The target is the bacterial oligoribonuclease and PAP phosphatase NrnA: MMDRILDIIDRSRTFLISSHERLDGDAVGSELALYGLLRQTGKEADVYNQDATPENYRFLPGSQVIRQELPADCASRYDAAFIVDCSDLSRVGRGSEKIARIGTLVNIDHHISNSMFSEFSYVDPRASSTGELIYRLISRMGCSVTRDIATNLYAAILTDTGGFHYGTTGRETLIAAGNLVGWGADPQEISENIYENNPLAKIRLLSKALDTLTFDLDGRFGYMVVWQKDMQAVGAVPEHTEGFVDLPRSISGVEVSALFSEQHNGPFKVSFRSKGEVNVERVARAFDGGGHRNASACRIQGDFETVYSRVLDVIRDGI

The starting design is a 65-residue minibinder: SYSKFGRKLKKKLLEVAAENDDLYELSLDAVEYFQDNDDLSDEEVIATVKEKFPQLVKYVEEVAQ

Folding the sequences together gives this model.
Amino acid sequence: MMDRILDIIDRSRTFLISSHERLDGDAVGSELALYGLLRQTGKEADVYNQDATPENYRFLPGSQVIRQELPADCASRYDAAFIVDCSDLSRVGRGSEKIARIGTLVNIDHHISNSMFSEFSYVDPRASSTGELIYRLISRMGCSVTRDIATNLYAAILTDTGGFHYGTTGRETLIAAGNLVGWGADPQEISENIYENNPLAKIRLLSKALDTLTFDLDGRFGYMVVWQKDMQAVGAVPEHTEGFVDLPRSISGVEVSALFSEQHNGPFKVSFRSKGEVNVERVARAFDGGGHRNASACRIQGDFETVYSRVLDVIRDGI
Amino acid sequence: SYSKFGRKLKKKLLEVAAENDDLYELSLDAVEYFQDNDDLSDEEVIATVKEKFPQLVKYVEEVAQ
């Protein structure tokens, strides 16, 4: 598949690059690395995302060029599109119908649930990140890696491995990261911008969430709740809950963690994490959600007691 | 898009690649092969697995059910 993707790059002049709604570091880093690569080879490229780039990723080289609007006729504007970190084209959100009209779609992804929606799908469910797959593509091309490309790929790999400690972190992952540092990625600068640039409101919200920390199933299930009243009291926004669910997961004996986030006039957003053999993608799917084996989410209507009881029943059956 | 069967098989082989260390590379090689040969009939896909990817035969049989 890589040689077919390289042929598409060689034969094409104008590219669209896009990824999923509610961007993460793998999506943004992968898009911007491809953007840098295509520009380096003399190609025209645009990057489109439905949602604004999260603040902790705006330091990434090229992030300022990302657009939130598409031209009316994508088929005439672009020879090909790269759809990265998406299990299905619908994951790009509002732009998916316009993008579907582009004559050549290339999908680069590492999700086990990938729908194989493209003739040019490069999918490896064991890759740590889409950024690692783009690293392999660049290595196959034999082109030089700029500091900007290295920074973007390092951020993608760093975030999707959870700082190199998830089970997808293999020998090849660490070799790729080492080479990217050698080409100018700065691990300290990248980690400071991604992980150590939190607003005070997020930290105060975490204090409120930690006061709710509760265990069930003999300590095998740990969870926290984020209430709207607590978000308002500290001036926080829903995006500030990113990463909270990892804290109960980190506790000795916990196999599954959940974060129950009360939505304004809406459902609970429930985020799941696991370690070891528990598959939380199946848990989320019971509520029309999804994700990965060890990280998933869903939305469940009802008051907390009802939502909790339903979630607990599904988790109990899956442990 | 050649067939529902071919797409179902590729999706199944992604699951095998994720879950089986011994079949990881072979399963991805098979996915790539069927992406490159998307005009095969269901019978030709089954025959190709038996000939070129014999370790994967049980999965093509599961998809065929």

The site combines the target's loop around I112, S115 and M116, a strand from S121 to D124, and nearby M1, R4 and R126. The binder's first helix lies against the loop, while its second reaches the strand and forms salt bridges with both arginines. Every structure and binding effect here is computed, not measured.

Would you keep the V60A variant or drop it?

Prediction: Either way; binding doesn't shift. Neither valine nor the smaller alanine makes steady target contact from this spot in the binder's fourth helix. The starting design stays.

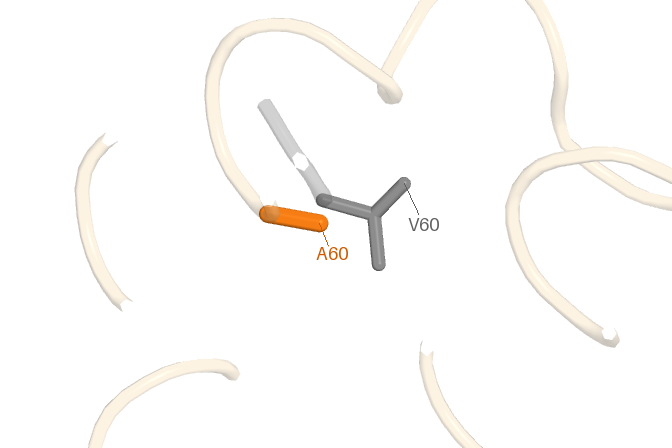
V60A, with the old side chain gray and the new one orange; target residues, blue in these close-ups, are too distant to appear. The close-ups each come from a single predicted structure, whose polar contacts are dashed; the text goes by what most predictions agree on, which may be fewer bonds.

What's the effect of Y24H+L28I on binding?

Prediction: Negative, and strongly so. In the binder's second helix, Y24 hydrogen-bonds to the target's D124 and rests against R126, while L28 also leans on D124. The variant can't be placed reliably on the target. Histidine's shorter reach or isoleucine's poorer fit in a helix could be responsible.

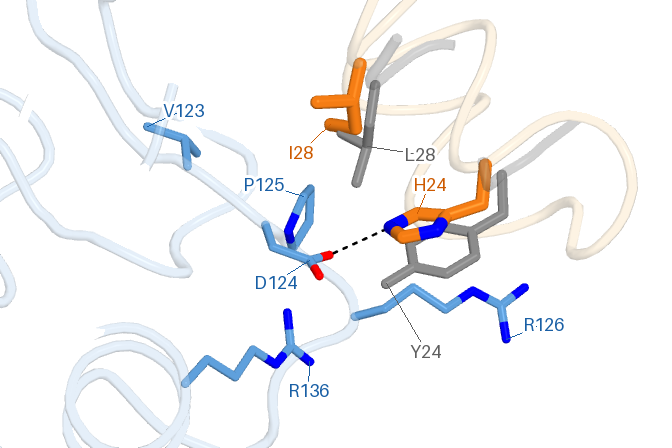
Y24H+L28I beside the target's D124, P125 and R126.

Does Q35N favour binding or disfavour it?

Prediction: Disfavours it heavily. The binder's Q35, also in the second helix, touches the target's M1 and M116 and hydrogen-bonds to R4 and the backbone of S121. With asparagine, no trustworthy binding position emerges. The amide survives but sits one carbon closer in, which suggests that reach matters.

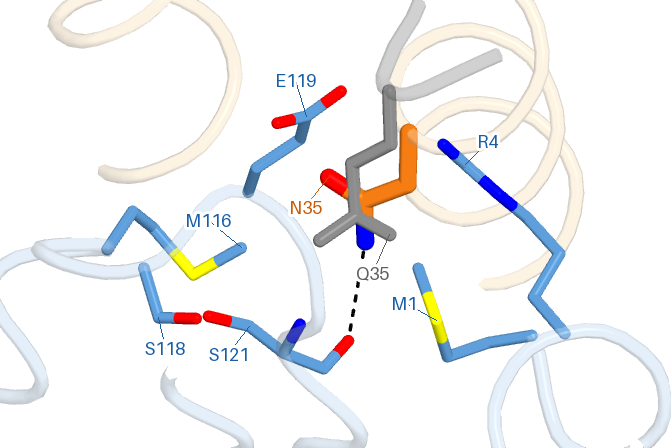
Q35N among the target's M1, R4, M116 and S121.

Is the K11R variant a stronger binder?

Prediction: No, it binds about as well. Both lysine and arginine lie against the target's S115 from the first helix, so either long, positive side chain seems to serve. The edit isn't carried forward.

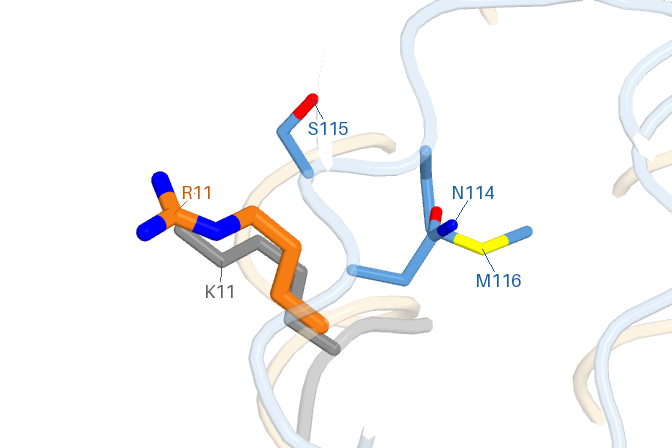
K11R next to the target's N114, S115 and M116.

Would you keep the A17P+E19P variant or drop it?

Prediction: Drop it; binding suffers badly. Near the end of the binder's first helix, A17's backbone hydrogen-bonds to the target's R126, and E19 grazes I112 and R126. The variant's placement is uncertain. Proline can't donate a helical hydrogen bond, so these edits may distort the backbone that meets R126.

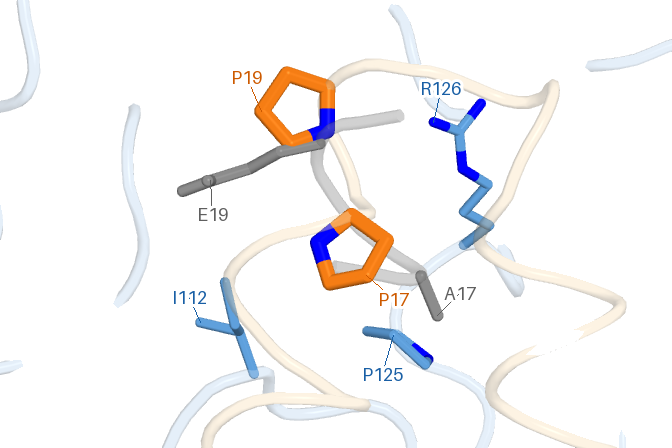
A17P+E19P laid onto the earlier pose, near the target's I112, P125 and R126.

What does N20A do to binding?

Prediction: Negative. This binder loop residue only brushes the target's R126 before and after, so contacts don't explain the loss. Asparagine may help shape the turn between the first two helices.

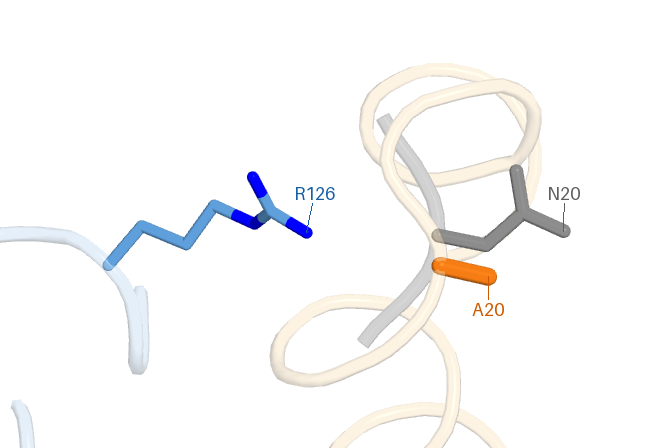
N20A near the target's R126.

Does L9F favour binding or disfavour it?

Prediction: Favours it. Neither side chain makes steady target contact from this first-helix position. Elsewhere, the binder's R7 gains a hydrogen bond to the target's S115, and its E15 leaves the target's I112. The larger ring may adjust how the helix sits. L9F becomes the best design so far, and the next edits build on it.

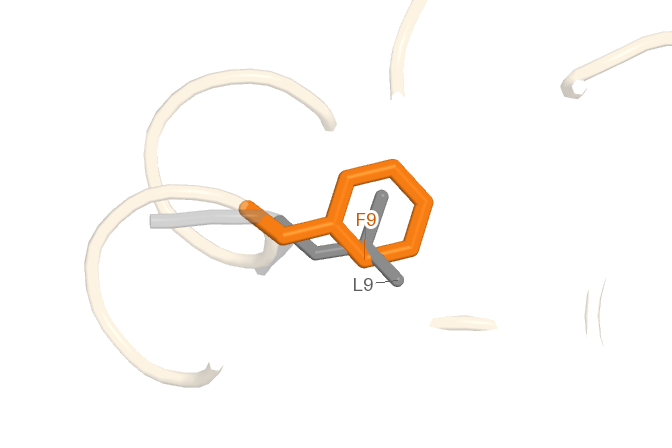
L9F, with no target residue close enough to draw.

Is the R7M variant a stronger binder?

Prediction: No, it's a weaker binder. From the first helix, R7 hydrogen-bonds to both the side chain and backbone of the target's S115. Methionine hardly reaches that serine, and the binder's K10 also loses touch with the target's M116. Arginine's hydrogen-bond donors probably help secure the loop.

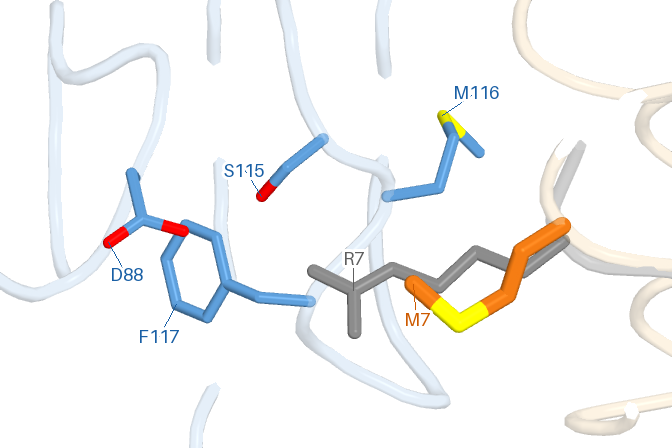
R7M by the target's S115, M116 and F117.

With L9F in place, would you keep V60A or drop it?

Prediction: Drop it; binding suffers. Position 60 still has no steady target contact, and the binder's E15 returns to the target's I112. The contacts offer no clear reason, but an edit that looks neutral in one design can be costly in a close relative.

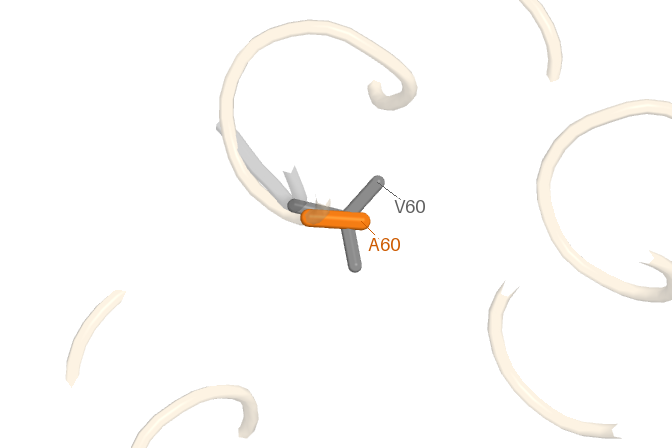
V60A in the L9F design, with no target residue in range.

What's the effect of L14R+L28G on binding?

Prediction: Sharply negative. The binder's L14 nestles against the target's N114, M116 and V123, and L28 against D124. The variant finds no dependable pose. Arginine brings charge to a largely greasy patch, while glycine removes a side chain and tends to loosen helices; either could do the damage.

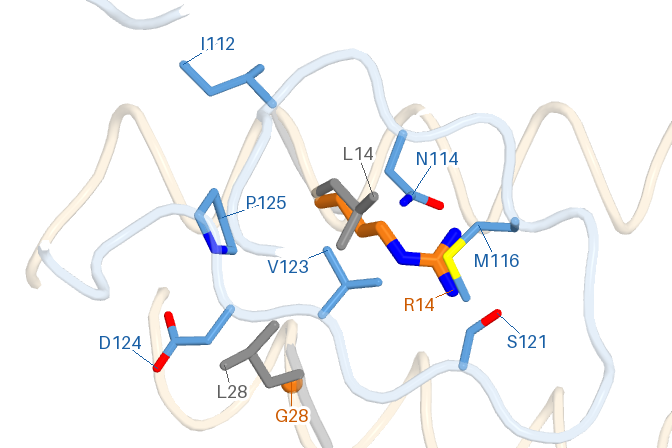
L14R+L28G laid onto the earlier pose, facing the target's M116, V123 and D124.

Does E19V+D36I favour binding or disfavour it?

Prediction: Disfavours it. In the best design so far, the binder's E19 forms a salt bridge with the target's R282, and D36, in the second helix, with R4. Valine merely skims R126, and isoleucine touches R4 without pairing with its charge. The binder's E15 also loses its bridge to the target's R285. Acids seem to suit these arginines better, though the two edits can't be judged separately.

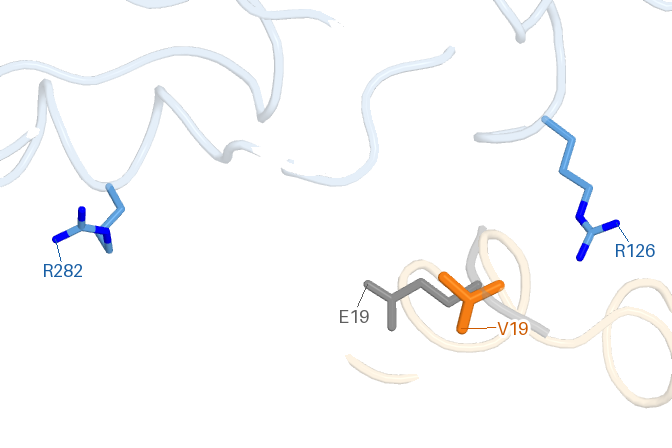
E19V near the target's R126 and R282.

Is the V31W variant a stronger binder?

Prediction: No, it's weaker. V31, in the second helix, scarcely meets the target's M116. Tryptophan reaches the target's V123, but the binder shifts: its L14 loses V123, and its R7 trades hydrogen bonds to S115 for contact with S118 and E119. The bulky ring may be crowding out an existing contact.

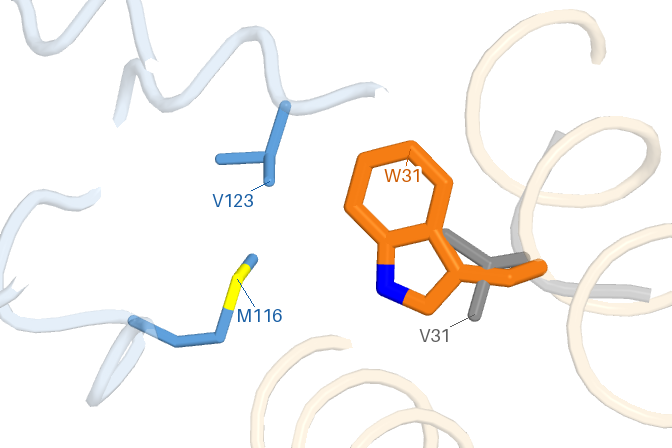
V31W by the target's M116 and V123, with the old binder laid onto the new pose.

Would you keep the E19D variant or drop it?

Prediction: Keep it; binding improves greatly. The shorter acid switches its salt bridge from the target's R282 to R285, and the binder moves, bringing its Y2 against the target's R4. R7 and L14 undergo the same losses and gains as with V31W, so those alone can't explain either outcome. Aspartate may pair its charge more comfortably in the new position. L9F+E19D is now the best design so far.

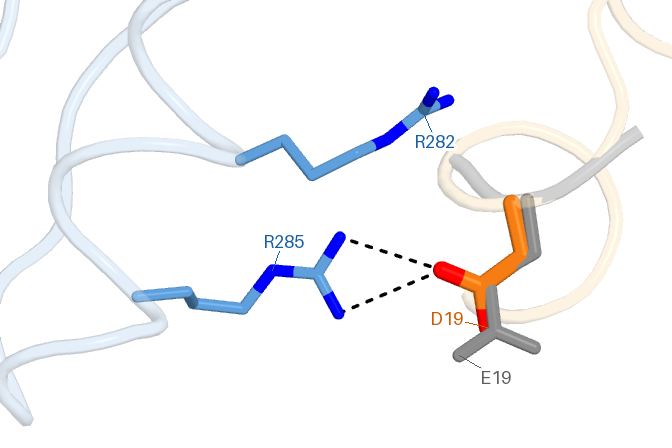
E19D with the target's R282 and R285, the old binder laid onto the new pose.

What's the effect of K10L+E32M on binding?

Prediction: Positive. In the first helix, leucine keeps lysine's contact with the target's M116, a natural partner for a nonpolar side chain. In the second, E32's salt bridge with the target's R126 gives way to methionine lying against Y122 and D124. The binder's S1 now meets the target's E119 and F120, and its Y2 moves from R4 to M1. Better nonpolar packing may outweigh the lost bridge, but neither edit can take sole credit. Both are kept.

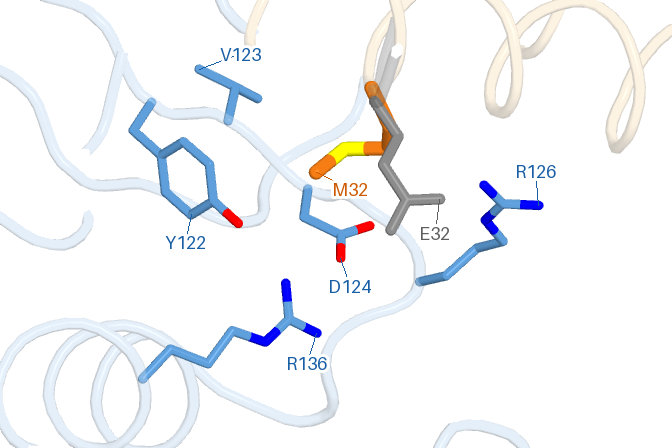
E32M beside the target's Y122, D124 and R126.

The best design overall is L9F+K10L+E19D+E32M, predicted to bind far better than the start, with a confidently modelled interface: SYSKFGRKFLKKLLEVAADNDDLYELSLDAVMYFQDNDDLSDEEVIATVKEKFPQLVKYVEEVAQ

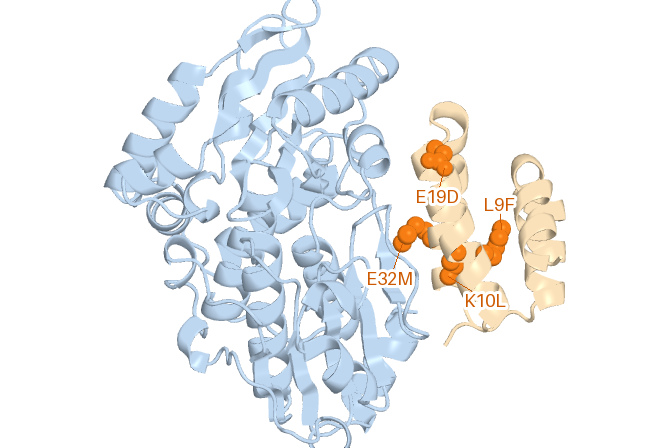
The final complex, with the target pale blue, the binder pale orange and side chains that differ from the start as orange spheres.

What does this target want? The predictions favour nonpolar side chains along its loop and strand: binder L10 and L14 on M116, L28 on P125 and M32 on Y122, with the aromatic Y2 near M1 and Y24 on I112 and R126. They also favour long hydrogen-bonding side chains at binder positions 7 and 35, which finally reach the backbone of the target's F117 and V123.

Around these, acids meet the target's arginines: binder D21 pairs with R282 and R293, E25 and D29 with R126, and D38 with R4. F9 and D19 are favoured too, although neither holds a steady target contact in the final model.

The predictions argue against shortening Q35, putting methionine at 7 or tryptophan at 31, and trimming N20 or, alongside F9, V60 to alanine. Paired edits also count against prolines at 17 and 19, removing the acids at 19 and 36, and replacing L28 together with L14 or Y24.